Researcher: The binder, an antibody Fv, covers a patch of helix, loop and strand on a DsrE/DsrF/TusD sulfur relay family protein from Succinimonas.

The target sequence is: MKFLVLMTMPPYGDSRLKPACDFIAAVLEKGHELSIFFLADGVWNALKTISPASDEWHPLQFFQKCSESAELFYCEAAGARRGVTPESAASFFRMSSLAELSDLSVRSDRLVVF

The starting design is: VH: EVQLEQSGAELMKPGASVKISCKATGYKLTHYYMEWIKQRPGHSLEWIGEIYPGHGQIYYNEKVKGKVTFTADASSNTAYMQLSSLTSEDSAVYYCARSKNSFDYWGQGTTLTVSS VL: DIELTQSPATLSVTPGDSVSLSCRASQSILDSLHWYQQKSHESPRLLIKYAKNLMSGIPSRFSGSGSGTDFTLSINSVETEDFGVYFCQQNFAFPFTFGGGTKLDIK

Here is the predicted structure of the unmutated complex.
Amino acid sequence: MKFLVLMTMPPYGDSRLKPACDFIAAVLEKGHELSIFFLADGVWNALKTISPASDEWHPLQFFQKCSESAELFYCEAAGARRGVTPESAASFFRMSSLAELSDLSVRSDRLVVF
Amino acid sequence: EVQLEQSGAELMKPGASVKISCKATGYKLTHYYMEWIKQRPGHSLEWIGEIYPGHGQIYYNEKVKGKVTFTADASSNTAYMQLSSLTSEDSAVYYCARSKNSFDYWGQGTTLTVSS
Amino acid sequence: DIELTQSPATLSVTPGDSVSLSCRASQSILDSLHWYQQKSHESPRLLIKYAKNLMSGIPSRFSGSGSGTDFTLSINSVETEDFGVYFCQQNFAFPFTFGGGTKLDIK
């Protein structure tokens, strides 16, 4: 089964992040195909310069692990408004567009928005 | 069976241009990144850049900006790299490699010799 | 650019020896480090992706370890087919970069 997960929340300060990541982990553990598309404030999860304390959650560690078997995209327009570019993002987050999101959603079995 | 078949060896004069092809079989070129890598004799591997033929996104290593152009033809399932204004520093083996999260299949390499 | 420093440059061993090859990144690259083997006159071959994940068809005597900045490729009981050059490569950030390589030679 192919899942498409939309992420709209930032890496810190939003209670939706933990349930979204728990869902993603469960989807991957069961061996489903997964794409993750970052929109709005969600694009801030892609910044390669995030440097949390050692006892804090680290979005890049989680999403780098996801990228081993899933495709991760962020919206170009949302990124531009928020300083997220190919140069400022970790390379396993690939810049994309809403048009490409639409094509991806048609090819997915389940769309989940967080 | 995934395979990447590159065009044959080239002997070129300084100042010329050359176009190296990389034909993919066993998968759709438009679904993966194509990476290009240079290896001079006795040197390490140098990443030249990548193209995603599915939507035409290209990233060139700044070290080769202006030297290299990537293209792809979905109908022939073939990626291309053009090198311009050749010098002896361009003499190397050039590889194409498929990528989604690592370079999992490599072409056989194309030897380019630029001789004065 | 993220620099990858491999050591040693050359390692001479007898078949049956166990060896470790080092790759050090100039900044943290998390687990985004991959290992390739290149035999004489051949294309590189992917051995290990994401520091530790052995590719299908690669002998279990190969293993990878490390995270962040320090990475190790280990070969337990080197065989004659293992001689060649080993490269590490990062894809954490553009531009992607390779280490200088470690040549594994017969003693």
């Amino acid at each position: 089964m192919k899942f498409l997960v939309l992420m709209t929340m930032p890496p810190y300060g939003d209670s939706r992040l933990k349930p979204a990541c728990d869902f993603i982990a469960a989807v991957l553990e069961k061996g489903h195909e997964l794409s993750i598309f970052f929109l709005a404030d969600g694009v801030w999860n892609a910044l390669k310069t995030i440097s949390p304390a050692s006892d804090e959650w680290h979005p890049l560690q989680f999403f780098q692990k996801c990228s081993e078997s899933a495709e991760l995209f962020y919206c170009e327009a949302a990124g531009a408004r928020r300083g997220v570019t190919p140069e400022s993002a970790a390379s396993f987050f690939r810049m994309s567009s809403l048009a490409e999101l639409s094509d991806l959603s048609v090819r997915s079995d389940r769309l989940v928005v967080f | 069976e995934v395979q990447l078949e590159q065009s044959g060896a080239e002997l070129m004069k300084p100042g010329a241009s050359v176009k190296i092809s990389c034909k993919a079989t066993g998968y759709k070129l438009t679904h993966y990144y194509m990476e290009w890598i240079k290896q001079r004799p006795g040197h390490s591997l140098e990443w030249i850049g990548e193209i995603y033929p599915g939507h035409g996104q290209i990233y060139y290593n700044e070290k080769v900006k202006g030297k290299v152009t990537f293209t792809a033809d979905a109908s022939s399932n073939t990626a291309y790299m053009q090198l311009s204004s050749l010098t002896s520093e361009d003499s190397a083996v050039y590889y194409c490699a498929r990528s989604k999260n690592s370079f999992d299949y490599w072409g056989q390499g194309t030897t380019l010799t630029v001789s004065s | 650019d993220i620099e990858l420093t491999q050591s040693p440059a050359t390692l001479s061993v007898t078949p049956g020896d166990s060896v470790s090859l080092s790759c050090r990144a100039s900044q943290s690259i998390l687990d985004s480090l991959h290992w390739y083997q290149q035999k004489s006159h051949e294309s590189p071959r992917l051995l290990i992706k994401y520091a530790k994940n052995l590719m299908s068809g690669i002998p279990s005597r190969f293993s990878g370890s490390g995270s962040g900045t320090d990475f190790t490729l280990s070969i337990n009981s080197v065989e004659t087919e293992d001689f060649g050059v080993y490269f590490c490569q990062q894809n954490f950030a553009f531009p992607f970069t390779f280490g200088g390589g470690t040549k594994l030679d017969i003693k």

How do they meet?

Modeller: With each chain numbered sequentially, the light chain lies over the target helix from Leu60 to Glu68 and the loop around target Ser91. The heavy chain reaches target Glu71, Arg94 and Glu100. All structures and binding effects here are predictions, so experiments might show something different. Each variant is compared with its parent, the best design so far.

Researcher: What does light S32R do in CDR-L1?

Modeller: Predicted affinity falls sharply. Light Ser32 only grazes target Gln64 and Phe92, and with arginine there is no reliable binding arrangement to inspect. The long side chain may not fit here.

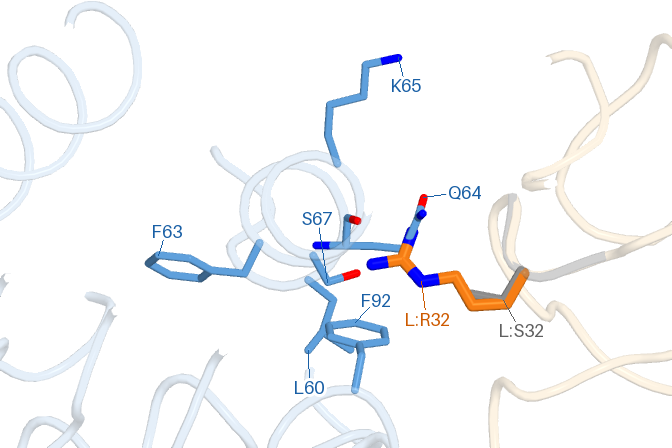
Light S32R is overlaid on the parent's pose near target Gln64 and Phe92, with the old side chain gray, the new one orange and target residues blue. Only one of the repeated predictions is pictured each time, with dashes for its possible hydrogen bonds; only those that persist from model to model count as bonds in the text.

Researcher: And light Y50K, in CDR-L2?

Modeller: Computed binding goes far down. Light Tyr50 rests against target Gln64 and Glu68, while the lysine variant cannot be placed with confidence. A positive charge near that glutamate apparently cannot replace the broad ring.

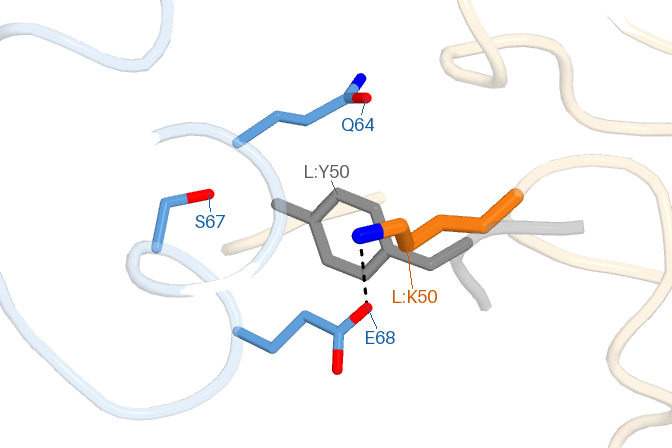
Light Y50K is shown with target Gln64, Ser67 and Glu68.

Researcher: What about light A93D, in CDR-L3?

Modeller: Predicted affinity falls steeply. Light Ala93 brushes target Lys48 and Ser91, and aspartate leaves the binding mode uncertain. Despite the nearby lysine, stripping water from a carboxylate may cost too much here.

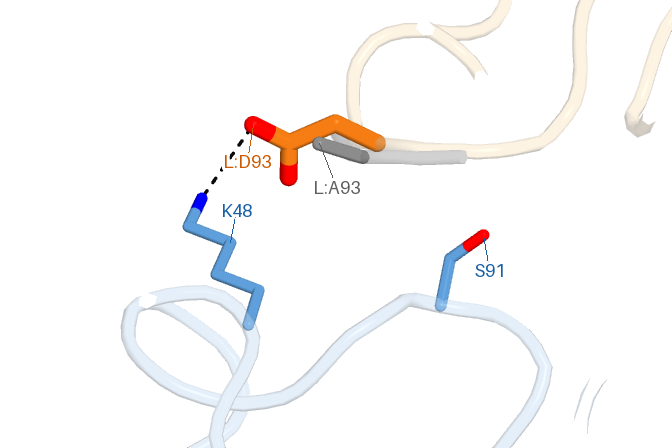
Light A93D appears beside target Lys48 and Ser91.

Researcher: How does light F94S fare, next door?

Modeller: Computed binding goes down. Light Phe94 leans on target Ser91, which serine hardly reaches. Heavy Tyr52 gains a hydrogen bond to target Glu100, and light Asp31 a salt bridge to target Lys65, but these seemingly cannot offset the missing ring.

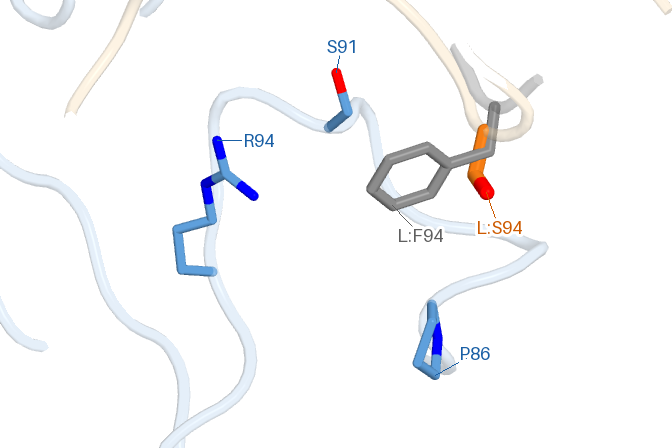
Light F94S is drawn with target Pro86, Ser91 and Arg94.

Researcher: What happens with light N91H, also in CDR-L3?

Modeller: Predicted affinity rises, and this variant becomes the parent. Light Asn91 hydrogen-bonds to target Ser91 through its backbone. Histidine keeps that bond and adds one from its side chain, which probably outweighs light Tyr50 losing its packing against target Gln64.

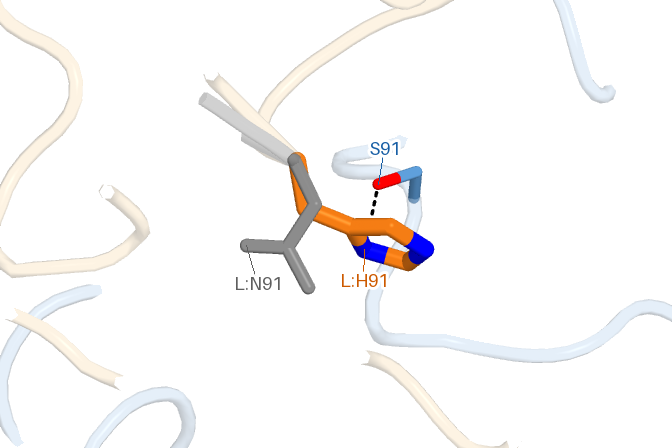
Light N91H is shown next to target Ser91.

Researcher: And light F94Y on that parent?

Modeller: Computed binding holds steady, so phenylalanine stays. In this parent light Phe94 lies against target Pro86, and tyrosine does likewise. Taken with the serine result, this suggests that the ring matters and the added hydroxyl does little.

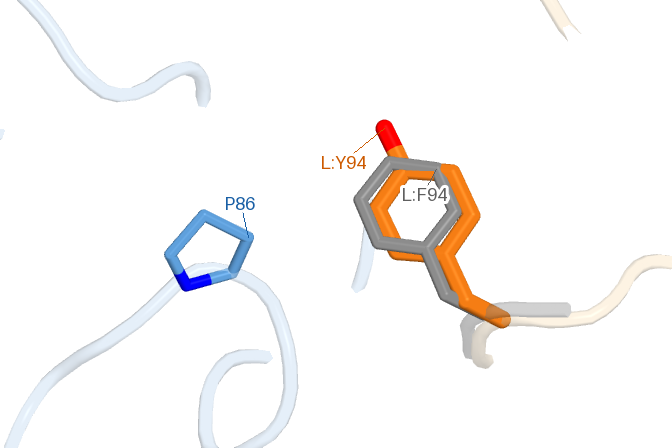
Light F94Y appears with target Pro86.

Researcher: What does light N53H do in CDR-L2?

Modeller: Predicted affinity is about the same, and the substitution is not kept. Asparagine and histidine both hydrogen-bond to target Glu68, so one polar donor seems to stand in for another. Light Ala93 loses its packing against target Lys48 without evident cost.

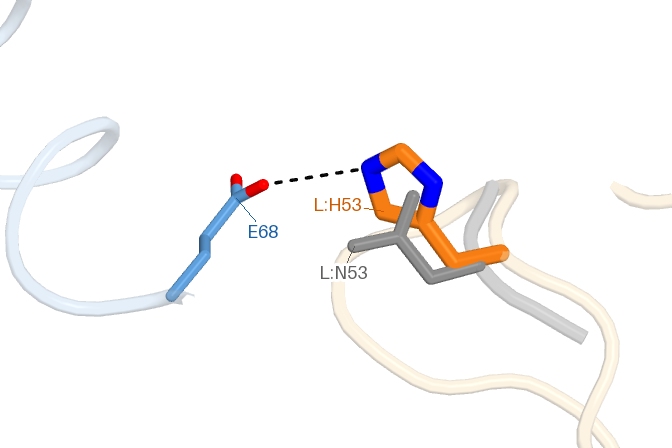
Light N53H is drawn beside target Glu68.

Researcher: How about light F96L, in CDR-L3?

Modeller: Computed binding goes up, and the substitution is carried forward. Light Phe96 presses on target Ser91, whereas leucine scarcely meets it. However, light His91 and Phe94 now pack against that serine, and light Ala93 gains a backbone hydrogen bond to it. The smaller side chain plausibly lets its neighbours settle closer.

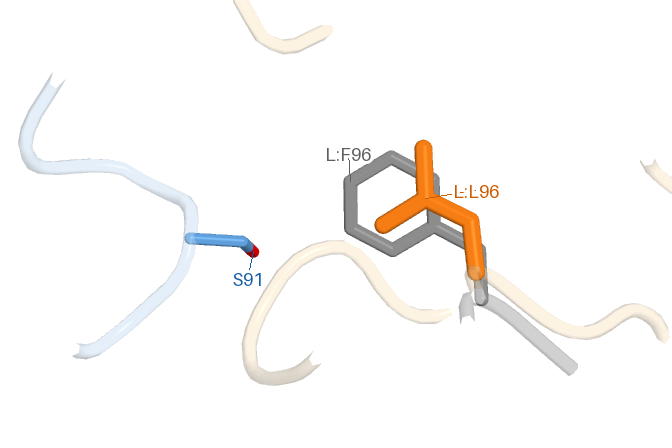
Light F96L is shown with target Ser91.

Researcher: What comes of light D31E, in CDR-L1?

Modeller: Predicted affinity stays level, and the parent stands. Either acid forms a backbone hydrogen bond to target Gln64 and a salt bridge with target Lys65, while sitting near the like charge of target Glu68.

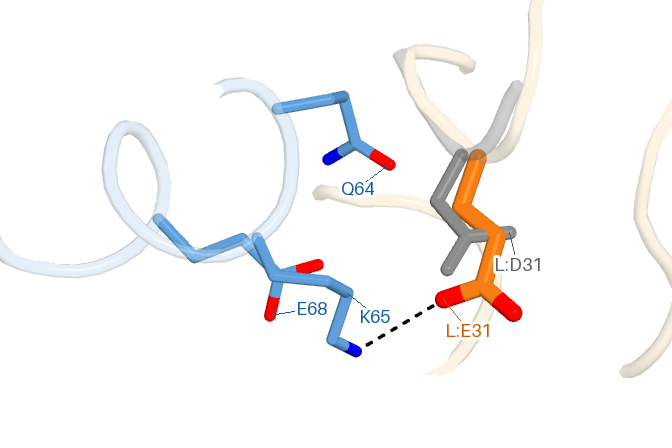
Light D31E appears among target Gln64, Lys65 and Glu68.

Researcher: And heavy Q57R, in CDR-H2?

Modeller: Predicted affinity rises, making this the new parent. Heavy Gln57 only skims target Met95 and Ser96. Arginine packs against target Met95, hydrogen-bonds to its backbone and forms a salt bridge with target Glu100. Its length and charge appear well matched to a strand with an acid alongside.

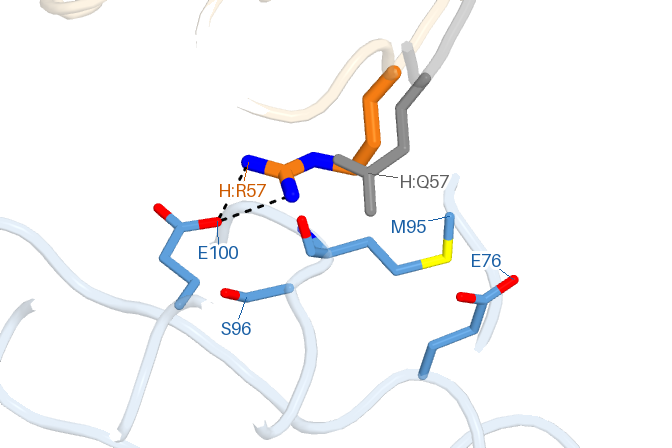
Heavy Q57R is drawn with target Glu76, Met95, Ser96 and Glu100.

Researcher: What does light F92Y do in CDR-L3?

Modeller: Computed binding hardly moves, so phenylalanine remains. Both rings nestle against target Lys48, Leu60 and Phe92, and the backbone hydrogen bonds to target Ser91 persist. The hydroxyl finds no new partner.

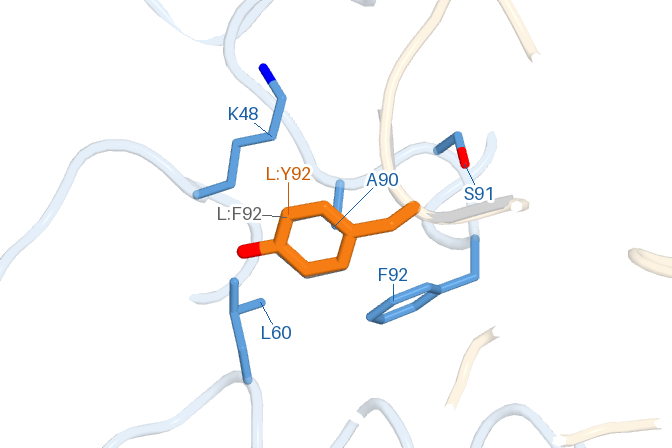
Light F92Y is shown with target Lys48, Leu60, Ser91 and Phe92.

Researcher: And light F92E at the same position?

Modeller: There is a large fall in predicted affinity. The parent's ring sits against target Lys48, Leu60 and Phe92, but glutamate yields no trustworthy complex. Since tyrosine is tolerated, this largely nonpolar contact probably suits a ring much better than a charged group.

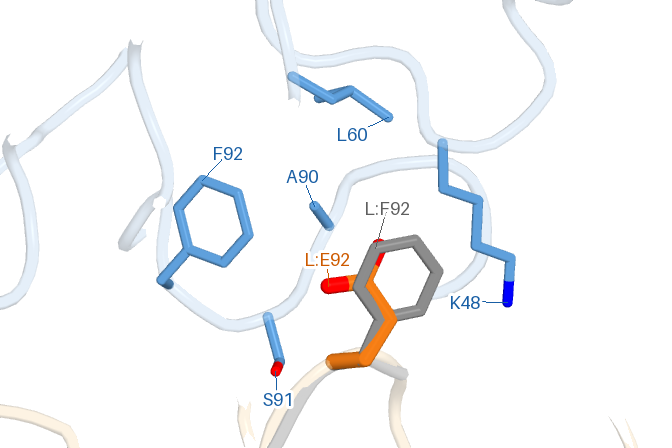
Light F92E appears near target Lys48, Leu60, Ser91 and Phe92.

Researcher: How does light D31E fare now that the parent carries heavy Arg57?

Modeller: Computed binding is again essentially unchanged, and aspartate stays. The bonds to target Gln64 and Lys65 remain, as does the proximity to target Glu68. Light Ser32 gains packing against target Phe92, with no apparent benefit.

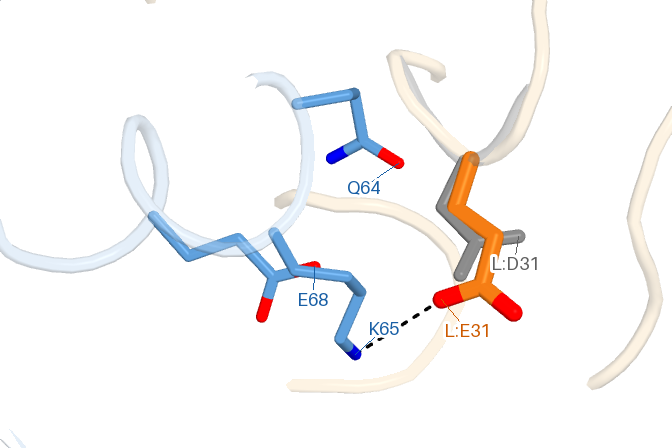
Light D31E is drawn alongside target Gln64, Lys65 and Glu68.

Researcher: What about heavy K100R, in CDR-H3?

Modeller: Predicted affinity is much the same, so lysine is retained. Both side chains lie against target Glu71 and form a salt bridge with it, suggesting that either long cation serves.

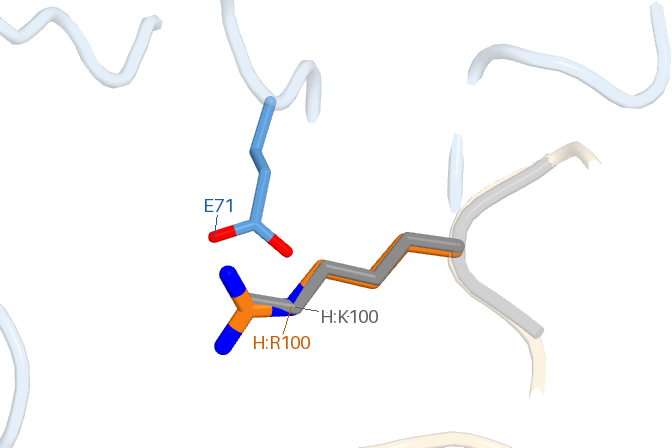
Heavy K100R is shown beside target Glu71.

Researcher: And heavy Y52S, in CDR-H2?

Modeller: It leaves computed binding about level and is not adopted. Heavy Tyr52 makes only glancing contact with target Glu100, and serine has no consistent partner. Heavy Tyr59 loses its hydrogen bond and packing with target Glu87, and light Tyr50 its bond to the backbone of target Ser67. The contacts do not explain why those losses are tolerated.

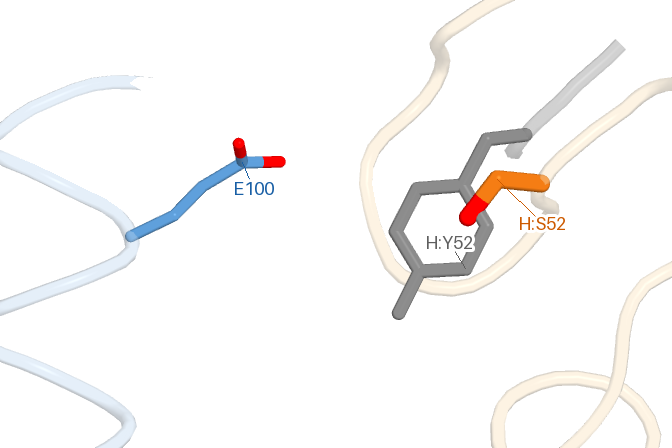
Heavy Y52S appears with target Glu100.

Researcher: What happens with light S32H, in CDR-L1?

Modeller: Computed binding goes down sharply. Where serine grazes target Gln64 and Phe92, histidine packs against both and hydrogen-bonds to the glutamine. Light Asn53 also gains a hydrogen bond to target Glu68. But packing is lost between heavy Arg57 and target Met95, heavy Tyr59 and target Glu87, and light Leu30 and target Gln61. Added bulk here may disturb the wider fit.

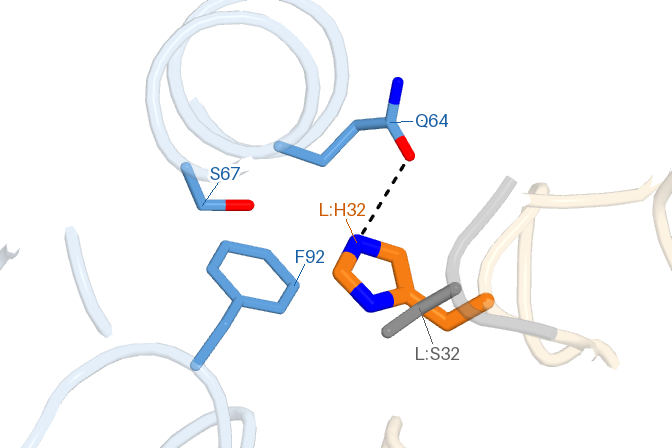
Light S32H is drawn with target Gln64, Ser67 and Phe92.

Researcher: How about light A93G, in CDR-L3?

Modeller: Predicted affinity barely changes, and alanine stays. Glycine gives up the packing against target Lys48 but keeps the backbone hydrogen bond to target Ser91. The methyl group looks dispensable, so the earlier aspartate result probably reflects added charge or size.

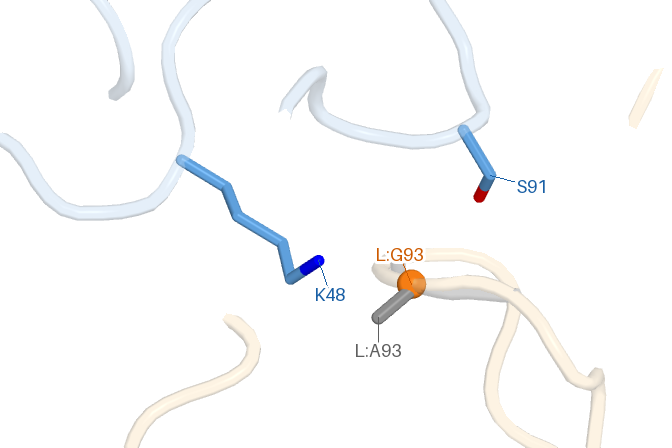
Light A93G is shown near target Lys48 and Ser91.

Researcher: And light S32L, in CDR-L1?

Modeller: Predicted affinity falls, so serine is kept. Leucine turns faint contacts with target Gln64 and Phe92 into packing, and light Phe92 gains contact with target Ala90. Yet light His91 loses its side-chain hydrogen bond and packing with target Ser91. Arginine, histidine and leucine differ chemically but are all larger than serine, which points to limited room.

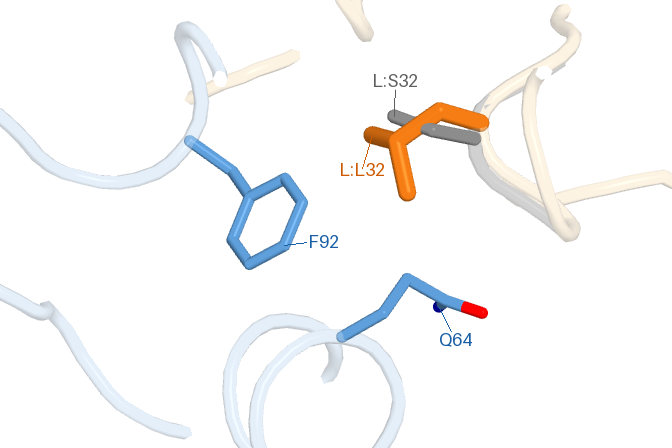
Light S32L appears beside target Gln64 and Phe92.

Researcher: Which design comes out best overall?

Modeller: The one combining light N91H + light F96L + heavy Q57R, whose predicted affinity is far above that of the start and whose interface is modelled with confidence.

Its sequence is: VH: EVQLEQSGAELMKPGASVKISCKATGYKLTHYYMEWIKQRPGHSLEWIGEIYPGHGRIYYNEKVKGKVTFTADASSNTAYMQLSSLTSEDSAVYYCARSKNSFDYWGQGTTLTVSS VL: DIELTQSPATLSVTPGDSVSLSCRASQSILDSLHWYQQKSHESPRLLIKYAKNLMSGIPSRFSGSGSGTDFTLSINSVETEDFGVYFCQQHFAFPLTFGGGTKLDIK

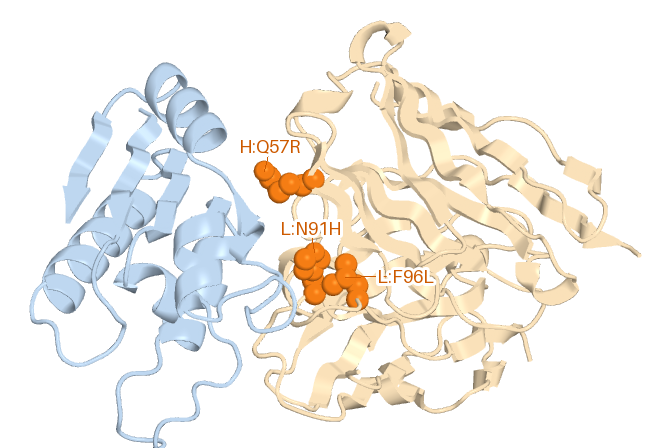
The whole final complex shows the target in pale blue and the binder in pale orange, with light His91, light Leu96 and heavy Arg57 as orange spheres.

Researcher: What does this target want from a binder?

Modeller: The predictions favor a CDR-L3 fitted closely around target Ser91. That means backbone hydrogen bonds from light positions 91 to 93, histidine at light 91, aromatic rings at light 92 and 94, alanine or glycine at light 93, and leucine over phenylalanine at light 96. Along the target helix, light Leu30 and Tyr50 supply packing, and an acid at light 31 pairs with target Lys65.

On the heavy chain, they favor complementary charges: arginine at heavy 57 for target Glu100, and lysine or arginine at heavy 100 for target Glu71. Heavy Glu50 and Tyr33 engage target Arg94, heavy His55 bonds to target Asp103, and heavy Tyr59 covers target Pro86 and Glu87, though no variant tests those binder positions.

The predictions argue against acids at light 92 or 93, lysine at light 50 and serine at light 94. They also favor keeping light 32 small, since extra contacts there come with losses elsewhere.